# Antibody Fv substitutions against a RelE/StbE family toxin

The target was a RelE/StbE family addiction module toxin from Coriobacteriia.

Target sequence (residues unprefixed): MSVYELVFTRGAQSEYAALDGSVRNMVDKGLARLRVRPDEIGKQLSGPLASCRELKFRADGLRVIYRIRNGQVCIVDILAIGQRDRGKVFTDAQRRL

Starting Fv (heavy chain H:, light chain L:, each numbered sequentially): VH: QVQLVQSGAEVKKPGASVKVSCKASGYTFTDYVMHWVRQAPGQGLEWMGRINPKNGNTKYAPRLQDRVTMTRDTSTSTVYMELSSLRSEDTAVYYCARNLEIAENYWGQGTTVTVSS VL: DVVMTQSPLSLPVTLGQPASISCKSSQSLVAGSGIIHLNWFQQRPGQSPRRLIYWLSNRDSGVPDRFSGSGSGTDFTLKISRVEAEDVGVYYCMQSRQNPFTFGQGTRLEIK

Backbone model:
């Protein structure tokens, strides 16, 4: 069973720090799932973000945009955390590639 | 360069209120959570709460929540902490701090508040 | 509230020798993500605090590599491999697993 290391971009660090209460707990559970099966649980994105995937949290409209790197160390880059909000989270993720 | 510059020292009587300001510069003010931490003379650090300057959402330490209010003014990149019904045990240095657990950490210079009769 | 307990509270050390500070939490600091929400701060005499380490073992920019953090879900250690004169001050652990964030009582490091 592979366990991926989570690596947050500077922007994603800020977005995570702003999470609170039940939202933070929900995101933490989603991040745990990314550490085990990141290629099975998120949706692959297209276009400029074709190297990325999104994990969606239905109740809140919140998304985690991430990228899988497989090498000597298996890594999931957490690129952005945020509401869909007219595509802002995707624009932010693209800027952080 | 990031700077957090706090308002000057205050002397107050018991029962009064104090409002301390923390002006941020050198970064995008609304991107980072601001915390307030105080330190009574010769004592350790106490977390008072935090504010998300993007939307104004706050979280306060339960033992202070009836007396503390945190606000921000995005046009001046300033965070405020107001503590009401002051008591002598509120005598402390009050710090603003950008982030405490992740992202780059910065602290204001501290504001001494003295509560005495 | 999560209670953070530091030991020792006073730590005299000889220059160049290692130092070790213990911090224990009353509850696990491991989040569902696997992140361990334990942070270390230093306060030099007359100065504001500064963070040294976040999330157990991540050293902040500009913090010398002689500082390292380690631990489990409830037991944590800050180590200084070779104490220098500039290391004098008070060291605090802090948990950020849940609100309110809480600090340990502090450990005062002094040069003998």
């Amino acid at each position: 069973m592979s366990v991926y290391e989570l690596v947050f971009t500077r922007g994603a660090q800020s977005e995570y720090a702003a999470l609170d209460g039940s939202v933070r707990n929900m995101v933490d559970k989603g991040l745990a799932r990314l550490r085990v099966r990141p290629d099975e649980i998120g949706k692959q994105l297209s276009g400029p973000l074709a190297s990325c995937r999104e994990l969606k949290f239905r109740a809140d409209g919140l998304r985690v945009i991430y990228r899988i790197r497989n090498g000597q160390v298996c890594i999931v880059d957490i690129l952005a955390i945020g509401q869909r909000d007219r595509g802002k989270v995707f624009t932010d993720a693209q800027r952080r590639l | 360069q990031v700077q957090l510059v706090q308002s000057g020292a205050e002397v107050k009587k018991p029962g009064a209120s104090v409002k301390v300001s923390c002006k941020a510069s050198g970064y995008t003010f609304t991107d980072y959570v601001m915390h307030w931490v105080r330190q009574a003379p010769g004592q350790g650090l106490e977390w008072m709460g935090r504010i998300n300057p993007k939307n104004g959402n706050t979280k306060y330490a339960p033992r202070l929540q009836d007396r503390v209010t945190m606000t921000r003014d995005t046009s001046t990149s300033t965070v405020y902490m107001e503590l009401s019904s002051l008591r002598s045990e509120d005598t402390a240095v009050y710090y603003c701090a950008r982030n405490l657990e992740i992202a780059e950490n910065y602290w204001g210079q501290g504001t001494t508040v003295t509560v005495s009769s | 509230d999560v209670v953070m307990t530091q030991s020792p509270l006073s730590l005299p050390v000889t220059l160049g020798q290692p130092a070790s500070i213990s911090c224990k939490s009353s509850q696990s600091l491991v989040a569902g993500s696997g992140i361990i929400h334990l942070n270390w701060f230093q306060q030099r005499p007359g100065q504001s605090p500064r963070r040294l380490i976040y999330w157990l073992s991540n050293r902040d920019s500009g913090v010398p590599d002689r500082f390292s953090g380690s631990g489990s879900g409830t037991d944590f250690t800050l180590k200084i491999s070779r104490v220098e004169a500039e290391d004098v001050g008070v060291y605090y652990c802090m948990q950020s697993r849940q609100n309110p964030f809480t600090f340990g009582q502090g450990t005062r490091l002094e040069i003998k």

All complexes were modeled, and the binding outcomes drawn from them were predictions rather than measurements.

## Step 1: H:D31T and H:I102V

With H:D31T in CDR-H1 and H:I102V in CDR-H3, predicted affinity rose. H:T31 kept the backbone hydrogen bond to S14, an interaction that needs no particular side chain. H:I102 had rested against Q13 and A17, while the shorter valine reached only Q13. Elsewhere, L:W55 gained contact with Q13, and L:S33 lost its packing and backbone hydrogen bond with D28. Neither substitution could be credited alone, and the pair became the template for the next step.

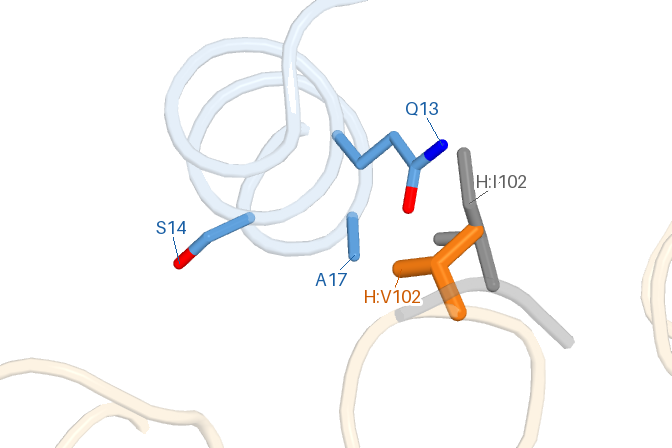
H:I102V beside Q13, S14 and A17, with the old side chain in gray, the new one in orange and target residues in blue. The close-ups each come from a single predicted structure, whose polar contacts are dashed; the text follows the consensus of the predictions, so the two can differ.

## Step 2: L:G32A and L:S33N

The CDR-L1 substitutions L:G32A and L:S33N left computed binding about level. L:G32 had only grazed the helix bearing D28, A32 and R35, whereas alanine settled against D28. L:N33 preserved the serine's contact with L31 and added packing and a hydrogen bond to D28. The added contacts brought no clear benefit, and the template stayed unchanged.

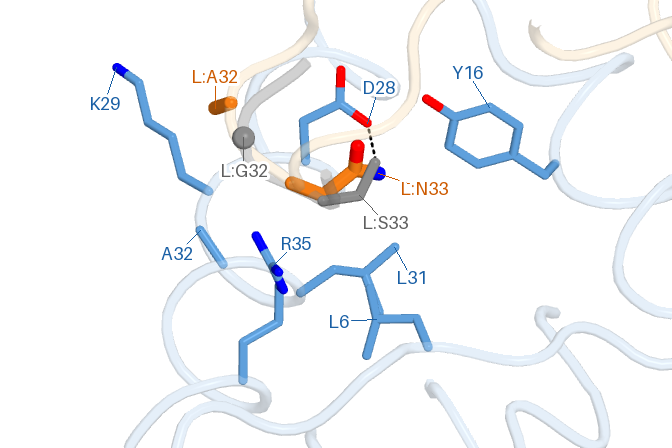
L:G32A and L:S33N with target residues including D28, K29, L31 and A32.

## Step 3: H:R50L and L:S33E

When H:R50L in CDR-H2 was paired with L:S33E, predicted affinity fell sharply. In the template, H:R50 had lain against A18, hydrogen-bonded to its backbone and formed a salt bridge with D20, while L:S33 had touched L31. The variant could not be placed reliably on the target, so its contacts were unknown. Leucine cannot supply arginine's polar interactions, and glutamate may have been repelled by D28. Both substitutions were dropped.

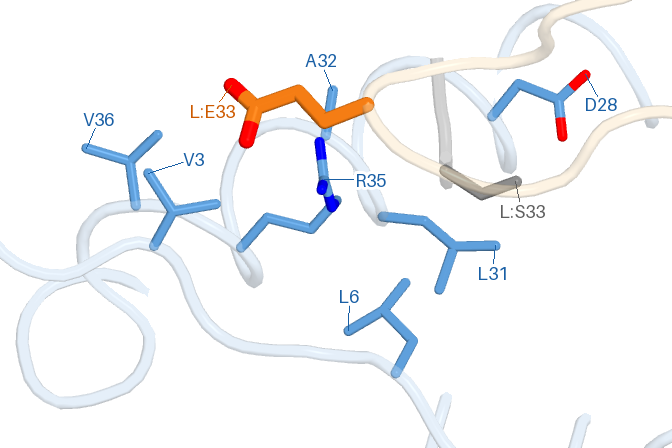
L:S33E near D28, L31, A32 and R35, with the variant overlaid on the template's pose.

## Step 4: H:E101Q

H:E101Q in CDR-H3 made little difference to predicted affinity. The glutamate had formed a salt bridge with R24, and the neutral glutamine leaned against A17 instead. This suggested that the charge was dispensable when a polar side chain of similar size took its place. The template retained glutamate.

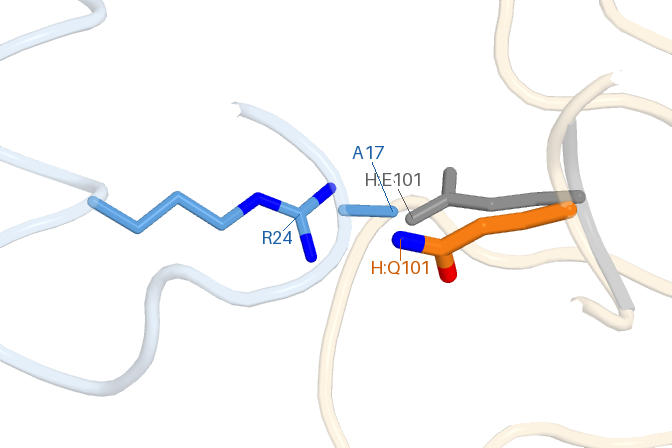
H:E101Q shown with A17 and R24.

## Step 5: H:R50Y and L:G34Q

Combining H:R50Y with L:G34Q in CDR-L1 sent computed binding far down. The model gave no dependable arrangement of the complex. Tyrosine could not reproduce the charge pairing of H:R50 with D20, and glutamine added bulk where L:G34 had just brushed R35. Either could have been responsible, and neither was kept.

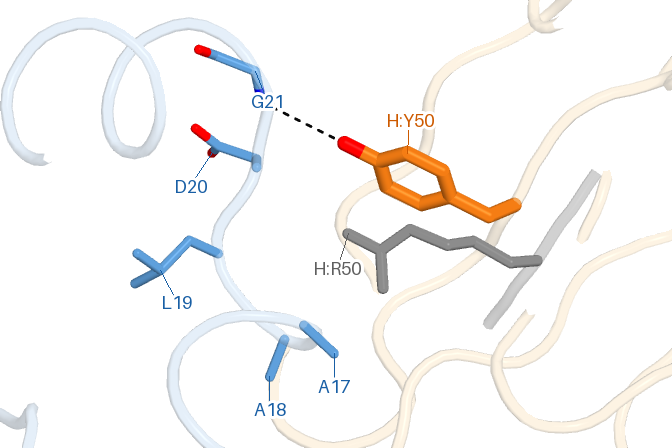
H:R50Y beside the target stretch from A17 to G21.

## Step 6: H:T31D and L:G32D

After H:T31D and L:G32D, computed binding went up. H:D31, the starting residue, made the same backbone hydrogen bond to S14 as threonine. L:D32 lay against D28 and K29, on a helix that glycine had hardly reached, and the H:A103 backbone gained a hydrogen bond to Q13. The positive charge of K29 may have suited aspartate, although no salt bridge appeared and the two effects were not separated. Both substitutions entered the template.

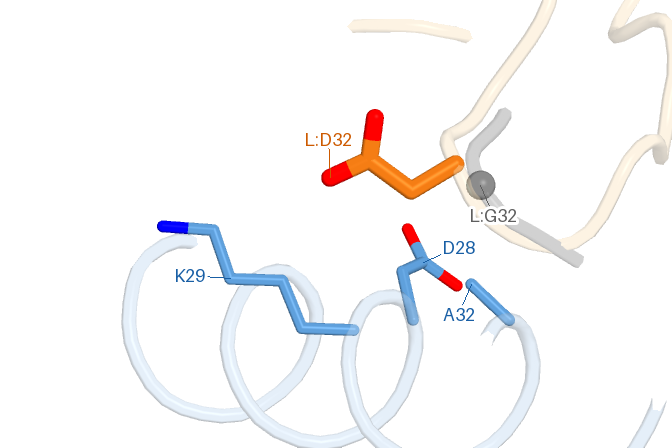
L:G32D alongside D28, K29 and A32.

## Step 7: H:E104D

H:E104D in CDR-H3 raised predicted affinity. In the template, glutamate had made only glancing contact with R10. Aspartate packed against that arginine and formed a salt bridge with it, while H:N99 gained a hydrogen bond to S14. Since the charge was unchanged, the shorter side chain probably held the carboxylate in a more suitable place. The substitution was carried forward.

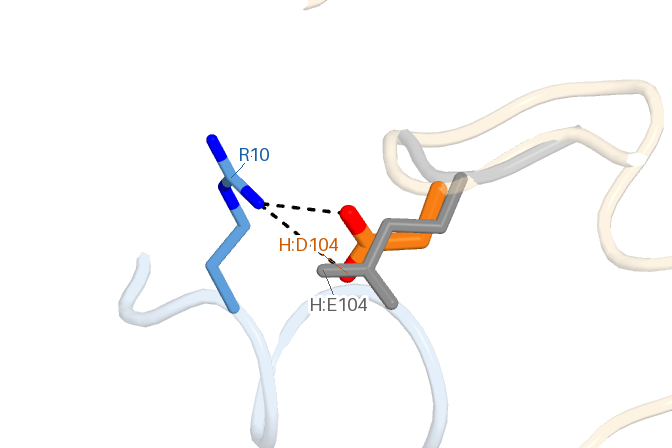
H:E104D next to R10.

## Step 8: H:A103V and H:D104E

With H:A103V and H:D104E side by side in CDR-H3, predicted affinity fell. Valine kept the backbone hydrogen bond to Q13 but rested on Q13 and S14 instead of R10. Glutamate still formed a salt bridge with R10, yet lacked aspartate's packing, and the H:N99 bond to S14 disappeared. The return to glutamate might explain the decline, given step 7, so valine's own effect remained uncertain. The template was retained.

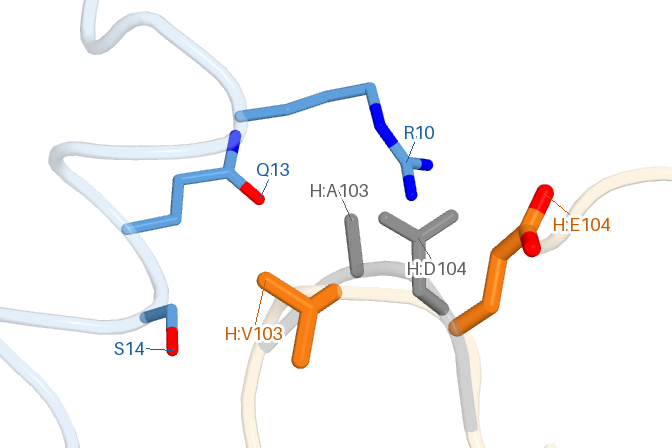
H:A103V and H:D104E with R10, Q13 and S14.

## Step 9: H:R50A

H:R50A alone drove computed binding steeply down. In this template, arginine had contacted A18 and hydrogen-bonded to the backbones of A17 and A18, despite lying near the positive R24. Alanine made no lasting contact, and H:K59 also came away from D20. Arginine's long reach and hydrogen-bond donors seemed well suited to the backbone carbonyls at this helix end, a reading consistent with the leucine and tyrosine variants. H:R50 stayed.

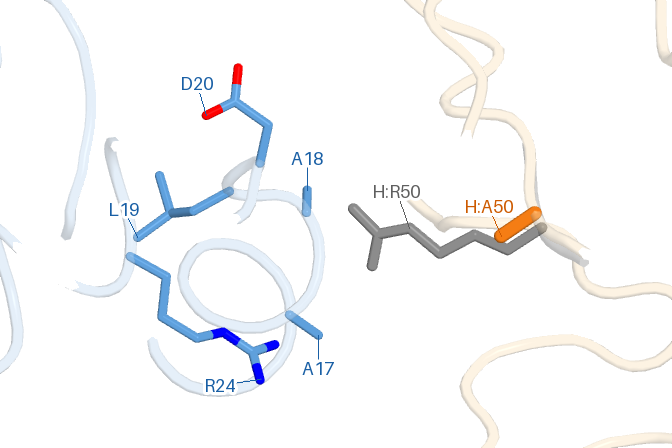
H:R50A with A17, A18, L19, D20 and R24.

## Step 10: H:E101R and H:D104R

The charge reversals H:E101R and H:D104R produced a large fall in predicted affinity. The acids had formed salt bridges with R24 and R10, respectively, and each now gave way to a positive charge beside a target arginine. H:R101 did hydrogen-bond to the backbones of A17 and L19, but H:R50 lost its bond to A17. Repulsion was a likely cause, though its share at each site was unknown. Neither substitution was adopted.

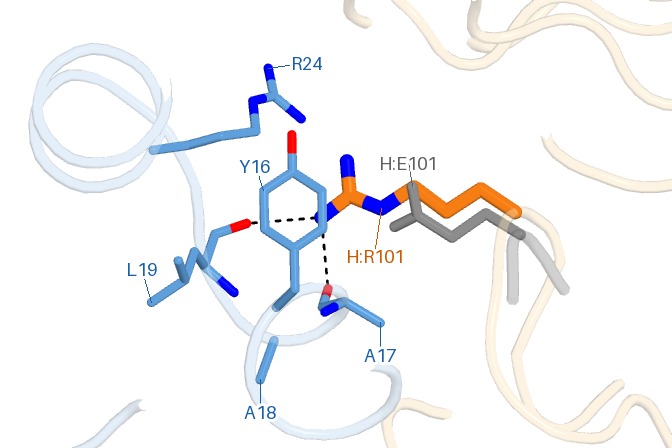
H:E101R among Y16, A17, A18, L19 and R24.

## Step 11: H:V33L and L:Y54R

H:V33L in CDR-H1 and L:Y54R in the framework together lowered computed binding. Leucine contacted A17 where valine had contacted A18, and L:R54 replaced tyrosine's packing against Q13 with a hydrogen bond. L:S33 gained hydrogen bonds to D28, but H:R50 lost those to the A17 and A18 backbones. The larger leucine may have disturbed that arginine, although the pairing left this unproven. The template did not change.

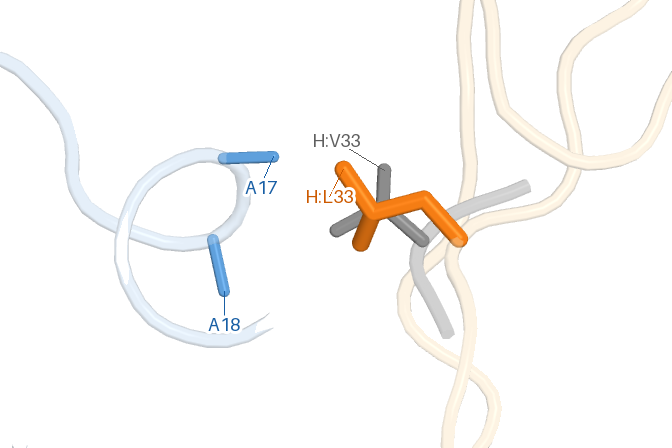
H:V33L beside A17 and A18.

## Step 12: H:D104W and L:H37W

Tryptophan entered CDR-H3 and CDR-L1 through H:D104W and L:H37W, and predicted affinity fell. H:W104 spread across R10, G11 and S14 but gave up the salt bridge to R10. L:W37 lay against Y16, as histidine had. The H:E101 salt bridge to R24 and the H:R50 bond to A18 were also lost. The added bulk apparently did not make up for these polar interactions, and the pair was set aside.

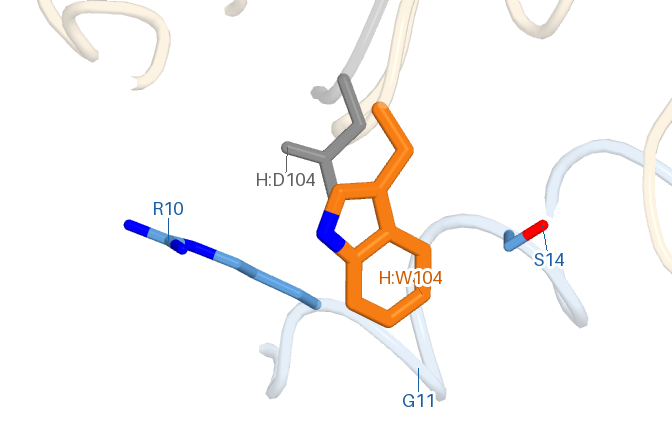
H:D104W with R10, G11 and S14.

## Step 13: L:H37D

With L:H37D alone, computed binding went down. The histidine ring had rested against Y16, whereas aspartate lost that contact and only skimmed R24. Contacts from H:K59 to D20 and from L:D32 to K29 also vanished. Packing against Y16 appeared more useful here than a negative charge near R24, and the template kept histidine.

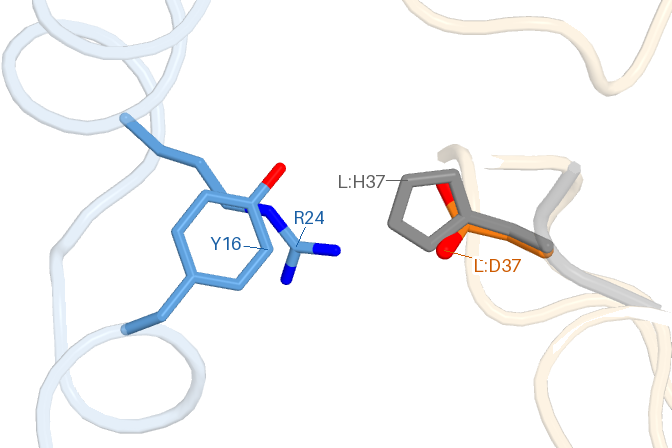
L:H37D shown with Y16 and R24.

## Step 14: L:D32Q and L:S33Q

Following L:D32Q and L:S33Q, predicted affinity fell a long way. L:Q32 held on to K29 but lost D28. L:Q33 left the serine's place against D28 and L31 and made only faint contact with A32 and R35. Nearby, L:I35 lost Y16. The longer side chains may have kept CDR-L1 from sitting closely on the target, and both were discarded.

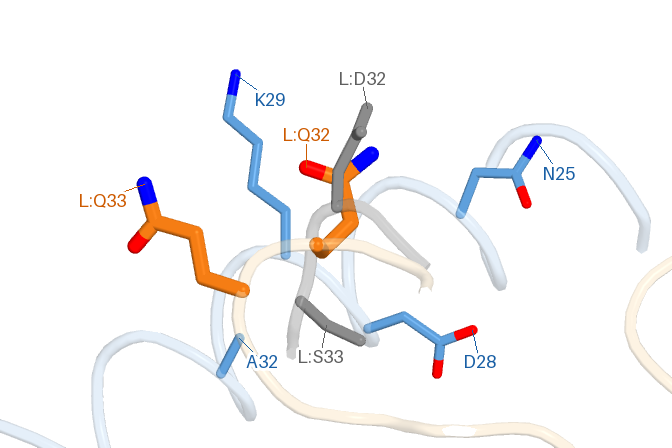
L:D32Q and L:S33Q near N25, D28, K29 and A32, with the template overlaid on the variant's pose.

## Step 15: H:A103D and L:S33K

The pair H:A103D and L:S33K brought computed binding down sharply. No trustworthy model of the bound variant emerged. Both original residues were small and close to the target: H:A103 had touched R10 and bonded to Q13 through its backbone, while L:S33 had sat against D28 and L31. Larger, charged groups may have been hard to accommodate at either site. The template was kept.

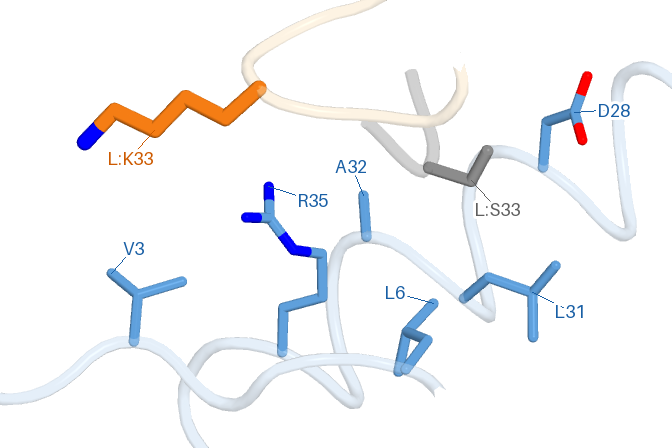
L:S33K near D28, L31, A32 and R35, with the variant superimposed on the template's pose.

## Step 16: L:G34Y and L:H37Y

With L:G34Y and L:H37Y in CDR-L1, predicted affinity fell steeply. L:Y34 packed against R35, which glycine had scarcely met. L:Y37 kept the contact with Y16, added a hydrogen bond to it and reached R24, while H:K59 lost its packing against D20. These mostly added contacts did not explain so large a decline. Neither substitution was carried forward.

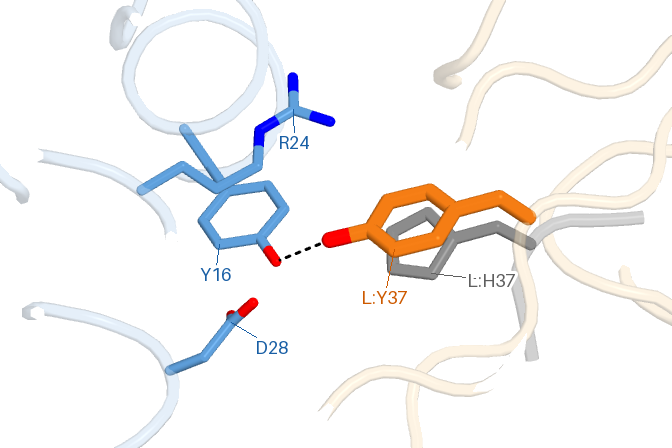
L:H37Y with Y16, R24 and D28.

## Final design

The template from step 7 ranked best overall, with predicted affinity far above that of the starting Fv. It differed from the start by H:I102V, H:E104D and L:G32D, and its interface was modeled with confidence.

Final sequence: VH: QVQLVQSGAEVKKPGASVKVSCKASGYTFTDYVMHWVRQAPGQGLEWMGRINPKNGNTKYAPRLQDRVTMTRDTSTSTVYMELSSLRSEDTAVYYCARNLEVADNYWGQGTTVTVSS VL: DVVMTQSPLSLPVTLGQPASISCKSSQSLVADSGIIHLNWFQQRPGQSPRRLIYWLSNRDSGVPDRFSGSGSGTDFTLKISRVEAEDVGVYYCMQSRQNPFTFGQGTRLEIK

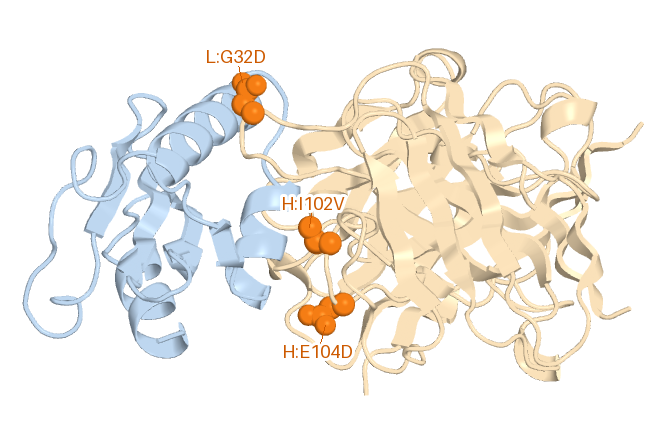
The whole final complex, with the target in pale blue, the binder in pale orange and the side chains of H:V102, H:D104 and L:D32 as orange spheres.

## What the predictions favored

On the heavy chain, the predictions favored arginine at H:50, bonding to the backbone of A17 and A18, and a short acid at H:104, facing R10. Single substitutions supported both preferences. H:101 accepted glutamate or glutamine. Compact side chains at H:V33, H:V102 and H:A103 lined the helix from R10 to A18, although they were tested only in pairs.

On the light chain, the predictions favored histidine at L:37 against Y16 and, on paired evidence, the short residues L:D32 and L:S33 along D28, K29 and L31. Asparagine at L:33 was also tolerated alongside L:A32. L:I35 and L:W55 gave hydrophobic cover to F8 and Y16, while H:K59 and L:N99 supplied polar partners for D20, but none of these was varied.

The changes to avoid were those that accompanied lower computed binding: replacing H:R50 or L:H37, setting positive charges opposite R10 and R24, and putting long or bulky side chains at L:33 or L:34. Extra contacts alone were a poor guide to predicted affinity.